Biochemist: The target is a TrkA family potassium uptake protein from Chloroflexota.

Target sequence: MVGNSGGWLSFLRRRENPIEVELPSQEVLELAASNPDARPAERVPSAPEESGEAEIESAQTITERTSTVESVTKTSSRAINRVRRKSKKKEFVVIGLGRFGASVAQTLVDYGHNVLALDIDATRVQHLSTTLPHVAQLDATNMDALLQAGVDSFETGVVCIGTDFESGLLACVLLQRLGVKRIVAKARTRTQRDILLRIGVEEVILPEHEAGVRLGRRLEAGNLVDYLEVSDDIGVVEMVAPPALVNHTLAESDMRQRFGLTAMAVRRNDELFVSPSASFRILEGDILVVMGRLEDAERIGE

Starting minibinder: MSDDEEEERKRRDREKLTEYFLNNFIPKLKEKGYSIEEIIKVFSYFYRMVRRYDNIDSLFKLFDKIAFVLLS

All structures and binding outcomes here are computed predictions, untested by experiment.

The first round changes binder Glu38 to Arg, Arg51 to His and Tyr53 to Glu. What happens?

Structural biologist: Glu38 rests against target Val230, Arg51 grazes target Asp37, and Tyr53 contacts target Arg267 while hydrogen-bonding to target Glu238. The variant is far less likely to bind, by the model, and has no reliable pose. Placing Glu53 near another carboxylate may contribute. The starting design remains the parent, the one we build on.

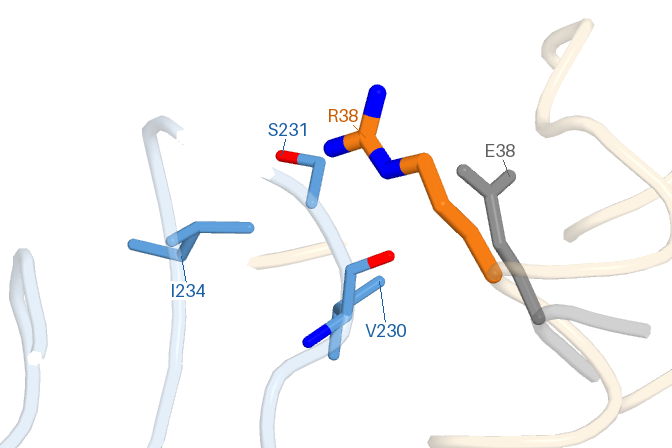
Binder Glu38 to Arg, with the old side chain gray, the new one orange, and target Val230, Ser231 and Ile234 blue. Here and below, any dashes link polar atoms that lie close in one sampled model; the text follows the consensus of the predictions, so the two can differ.

Biochemist: What about binder Tyr47 to Arg and Ser58 to Pro?

Structural biologist: Tyr47 has no consistent target contact, while Ser58 touches target Leu272. The pair is predicted to strengthen binding, and both replacements enter the parent. The pose shifts, and Pro58 and now binder Leu59 meet Leu272. Proline may suit that nonpolar neighbor, though its effect cannot be separated from Arg47's.

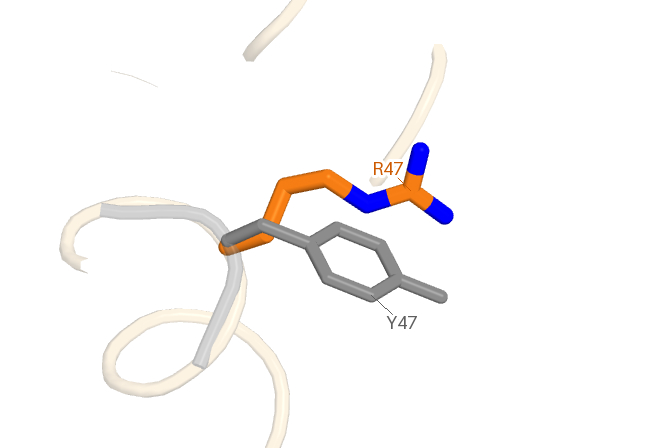
Binder Tyr47 to Arg, with no target residue near enough to draw.

Biochemist: And binder Glu31 to Leu, Arg48 to Lys and Arg52 to His?

Structural biologist: Glu31 makes no lasting contact. Both arginines, in the second helix, form salt bridges with target Asp226. Arg48 also hydrogen-bonds to the backbone of target Tyr227, and Arg52 pairs with target Glu238. Affinity is expected to fall sharply, so the parent stays. No dependable pose emerges. Lysine offers fewer hydrogen bonds and histidine is shorter and mostly neutral, so they probably serve this acidic patch poorly.

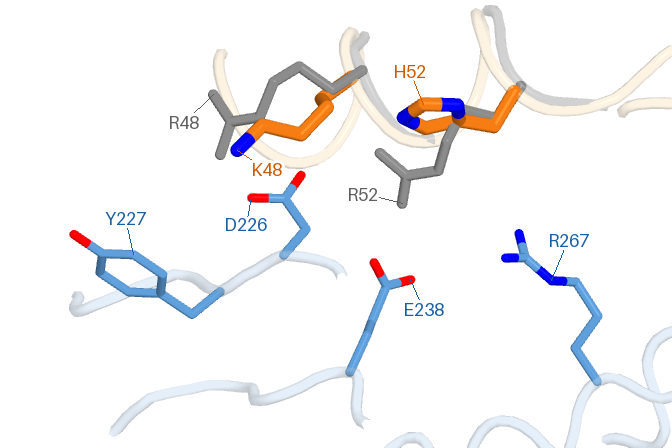
Binder Arg48 to Lys and Arg52 to His, with target Asp226, Tyr227, Glu238 and Arg267.

Biochemist: How do binder Tyr34 to Arg and Tyr45 to Arg fare?

Structural biologist: Tyr34, in a loop, touches target Val230. Tyr45 lies across target strand residues Asp226, Tyr227, Leu228 and Val236, and hydrogen-bonds to target Glu238. This variant is far inferior by the score and is dropped. It cannot be placed with confidence, plausibly because charged side chains replace rings that cover nonpolar surface.

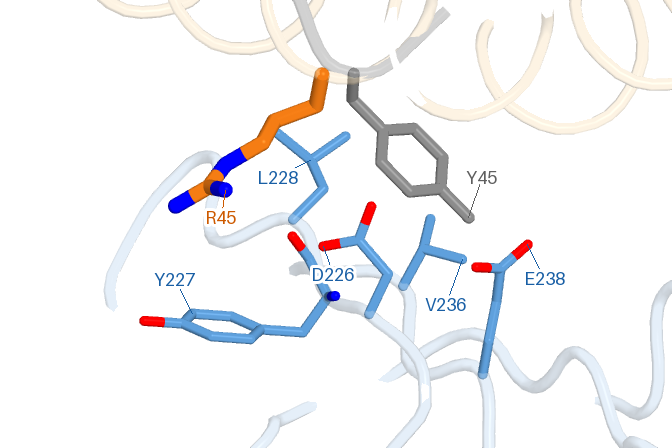
Binder Tyr45 to Arg, with target Asp226, Tyr227, Leu228, Val236 and Glu238.

Biochemist: What comes of binder Lys41 to Asn and Pro58 to Ile?

Structural biologist: Lys41 brushes target Leu228 and Glu229, and Pro58 sits on target Leu272. The round is predicted to weaken binding, leaving the parent unchanged. Both new residues keep those contacts, but the pose moves. Binder Lys65 gains a hydrogen bond to the backbone of target Ala263, while binder Tyr45, Leu59 and Leu62 lose target Tyr227, Leu272 and Ala265, respectively. The lost packing may outweigh the new bond.

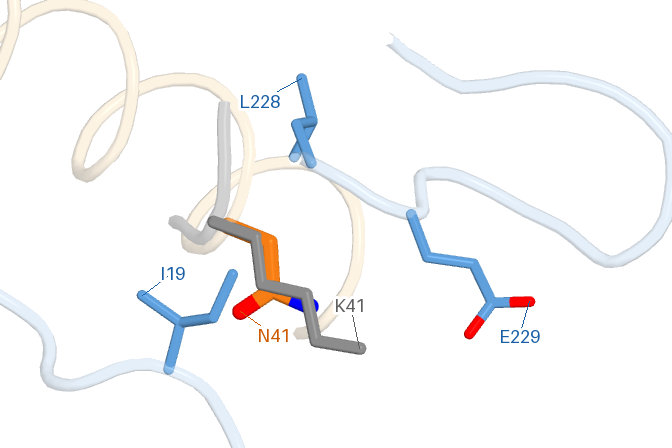
Binder Lys41 to Asn, with target Ile19, Leu228 and Glu229.

Biochemist: Suppose binder Glu31 goes to Trp and Arg48 to Phe?

Structural biologist: Glu31 has no regular partner, whereas Arg48 holds target Asp226 and the Tyr227 backbone. By the model, binding becomes much less likely, and neither replacement is kept. There is no trustworthy pose. Phenylalanine can make neither of those polar interactions, a likely cause, although Trp31 may contribute.

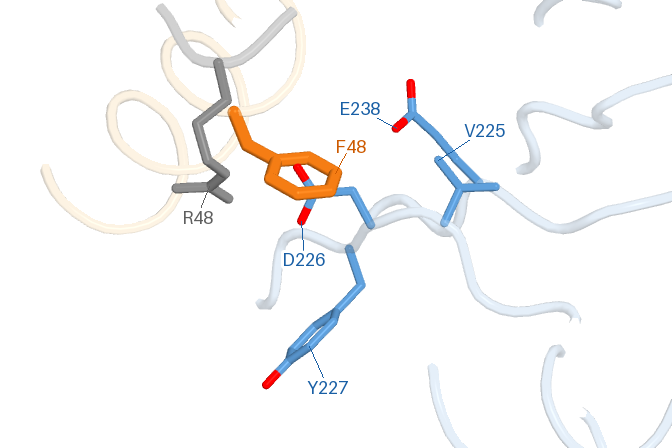
Binder Arg48 to Phe, with target Val225, Asp226, Tyr227 and Glu238.

Biochemist: What about binder Ser35 to Ile, Glu38 to Met and Leu70 to Val?

Structural biologist: Ser35 has no stable contact, Glu38 touches target Val230, and Leu70 reaches target Val230, Ile234 and Met291. These replacements are expected to reduce affinity greatly and are discarded. The binder adopts a different pose, with Ile35 skimming target Glu203 and both Met38 and Val70 on Val230. The shorter valine may be unable to span that hydrophobic patch.

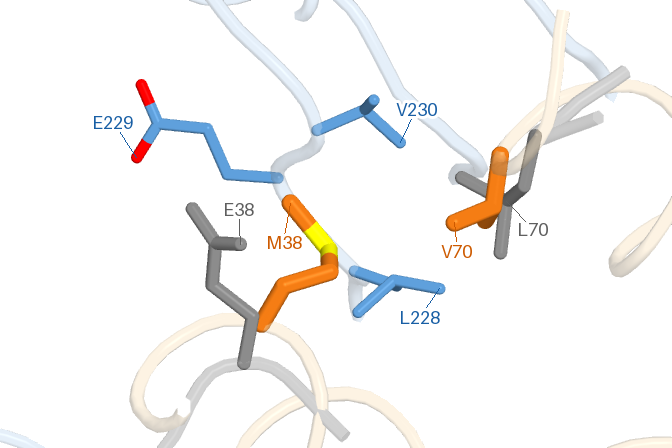
Binder Leu70 to Val and Glu38 to Met, with target Leu228, Glu229 and Val230.

Biochemist: And binder Glu37 to Leu, Arg48 to Ala and Ile66 to Leu?

Structural biologist: Glu37 lacks a steady partner, Arg48 engages target Asp226 and Tyr227, and Ile66 lies against target Val236 and Met291. Predicted binding is far weaker, so the parent stands. No convincing pose is found. Alanine cannot form the salt bridge, and every replacement of Arg48 so far accompanies a large setback, though always alongside other changes.

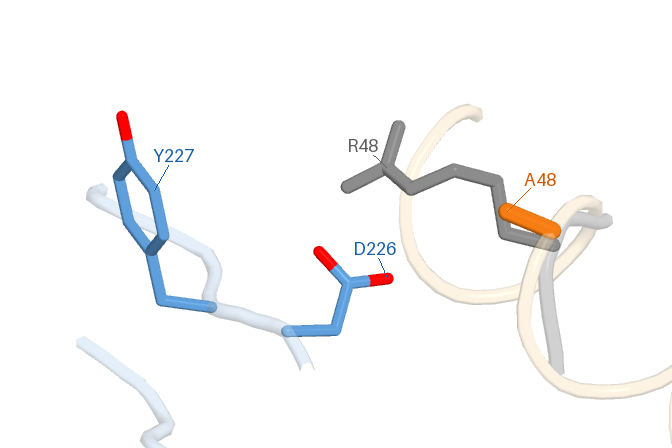
Binder Arg48 to Ala, with target Asp226 and Tyr227.

Biochemist: How about binder Arg14 to Val and Tyr45 to Phe?

Structural biologist: Arg14 has no persistent contact. Tyr45 covers target Asp226, Tyr227, Leu228 and Val236 and hydrogen-bonds to target Glu238. This round is expected to enhance affinity and gives the new parent. In a shifted pose, Phe45 loses Glu238 but keeps the rest, and binder Arg48 loses its backbone hydrogen bond. Alongside the arginine result at position 45, this suggests that the ring matters more than the hydroxyl, though Val14 may share the credit.

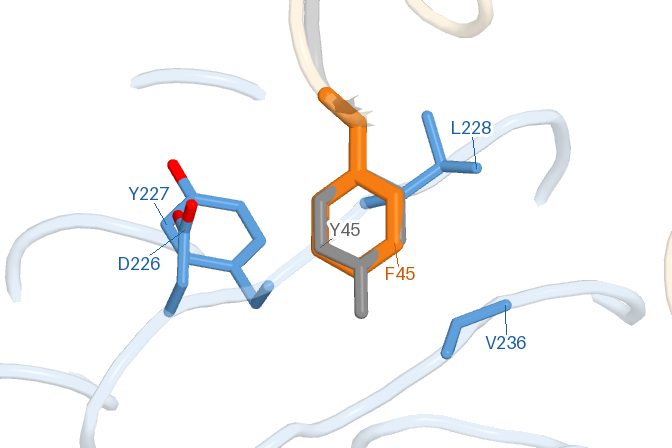
Binder Tyr45 to Phe, with target Asp226, Tyr227, Leu228 and Val236.

Biochemist: What do binder Ile36 to Met and Leu62 to Tyr do?

Structural biologist: Ile36 only grazes target Leu31. Leu62, in the third helix, nestles among target Met264, Ala265, Leu272, Val274 and Val289. The result is far inferior by the score, and the parent is retained. The variant has no reliable placement, perhaps because tyrosine is too bulky and polar for that pocket.

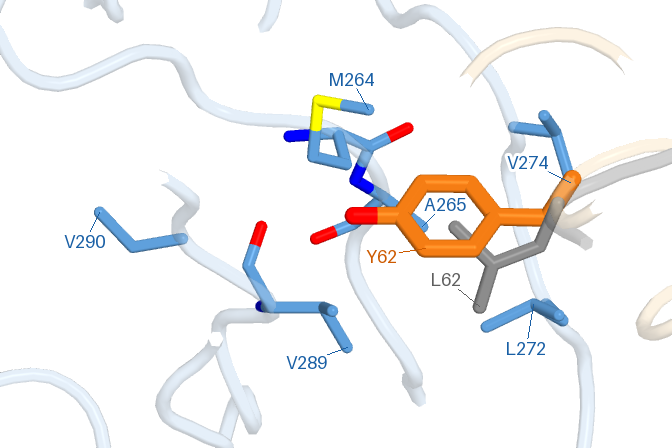
Binder Leu62 to Tyr, with target Met264, Ala265, Leu272, Val274 and Val289.

Biochemist: And binder Ile36 to Glu with Leu62 to Lys?

Structural biologist: Again, Ile36 brushes target Leu31 and Leu62 fills the nonpolar pocket. The model makes this variant much less likely to bind, so it is set aside. Its pose is unresolved. Burying lysine's charge among hydrophobic side chains is the probable cost.

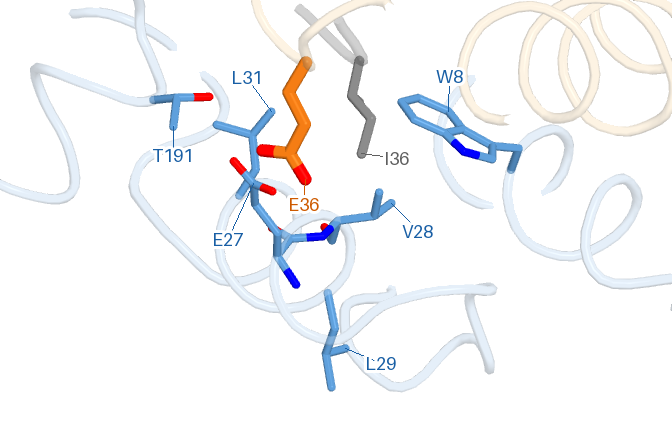
Binder Ile36 to Glu, with target Trp8, Glu27, Val28, Leu29 and Leu31.

Biochemist: What if binder Leu22 to Asp accompanies Ile36 to Glu?

Structural biologist: Leu22 has no consistent contact, and Ile36 has just its light touch on target Leu31. Expected affinity is about the same, and the parent stays. Neither new residue holds the target, though the pose shifts and binder Leu70 picks up target Ile234. Glu36 seems tolerated, which points to Lys62 as the problem in the previous round.

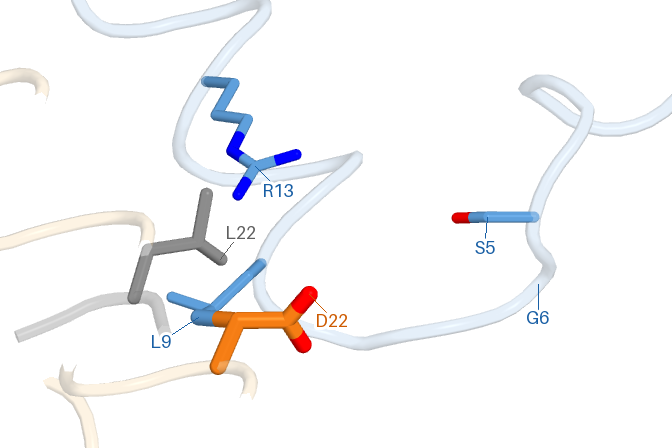
Binder Leu22 to Asp, with target Ser5, Gly6, Leu9 and Arg13.

Biochemist: What follows from binder Phe43 to Leu and Tyr53 to Leu?

Structural biologist: Phe43 has no steady target partner. Tyr53, in a loop, hydrogen-bonds to target Glu238 and leans on target Arg267 and Leu272. The pair is predicted to weaken binding severely and is not kept. No pose is credible. Leucine, like the earlier glutamate, lacks tyrosine's ring and hydroxyl, which may explain this, but losing Phe43 could also disturb the binder's fold.

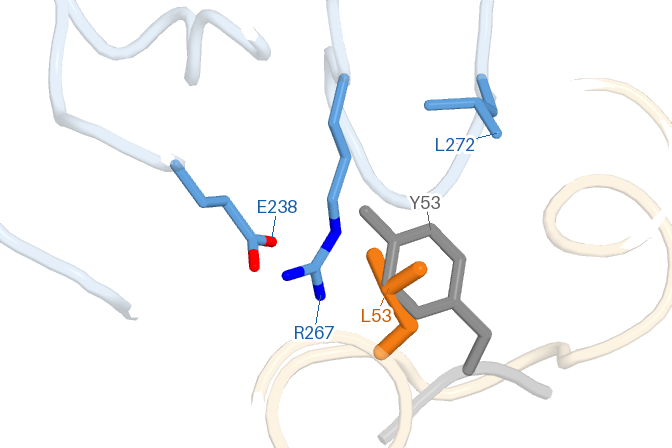
Binder Tyr53 to Leu, with target Glu238, Arg267 and Leu272.

Biochemist: And binder Asp3 to Glu, Tyr20 to Arg and Val69 to Ala?

Structural biologist: Only Val69 has a regular contact, with target Met291. The variant is superior by the score and becomes the parent. Ala69 still touches Met291, but as the pose shifts, binder Ile66 loses that methionine and binder Leu70 loses target Val230. The contacts do not explain the gain.

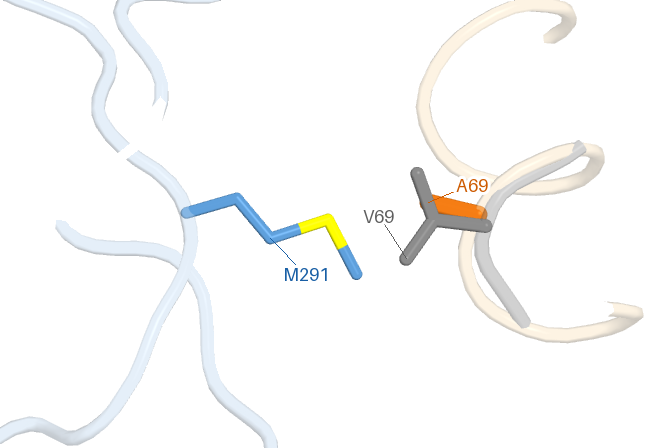
Binder Val69 to Ala, with target Met291.

Biochemist: Which design is best overall?

Structural biologist: That latest parent, which is far more likely to bind than the starting design, by the model, and has a confidently predicted interface. It carries Asp3 to Glu, Arg14 to Val, Tyr20 to Arg, Tyr45 to Phe, Tyr47 to Arg, Ser58 to Pro and Val69 to Ala.

Final sequence: MSEDEEEERKRRDVEKLTERFLNNFIPKLKEKGYSIEEIIKVFSFFRRMVRRYDNIDPLFKLFDKIAFALLS

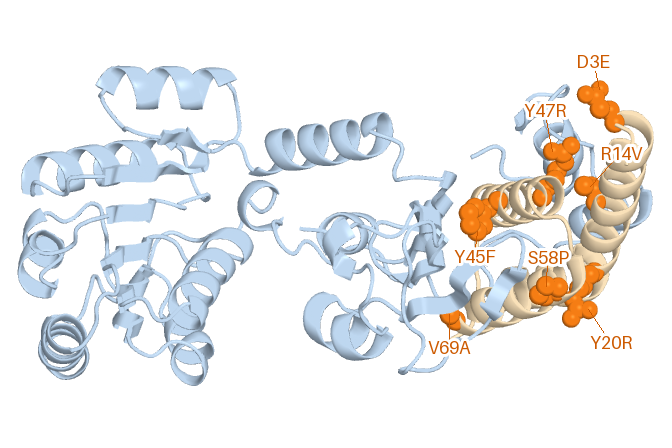
The final complex, with the target pale blue, the binder pale orange and side chains that differ from the start as orange spheres.

Biochemist: So what does this target want from a binder?

Structural biologist: The predictions favor nonpolar cover for its strands and polar partners for its acidic residues. That means an aromatic ring at binder position 45, over target Leu228 and Val236, and binder Arg48, Arg52 and Tyr53 around target Asp226 and Glu238. In the third helix, they favor binder Pro58 and Leu59 on target Leu272, Leu62 in the hydrophobic pocket, Ile66 on target Val236 and Leu70 on target Met291. Alanine suffices at binder position 69.

Because the replacements come in groups, each preference is an inference. Still, the predictions argue against replacing binder Arg48, Arg52 or Tyr53, putting charge at 45 or 62, crowding the pocket at 62, or shortening Leu70.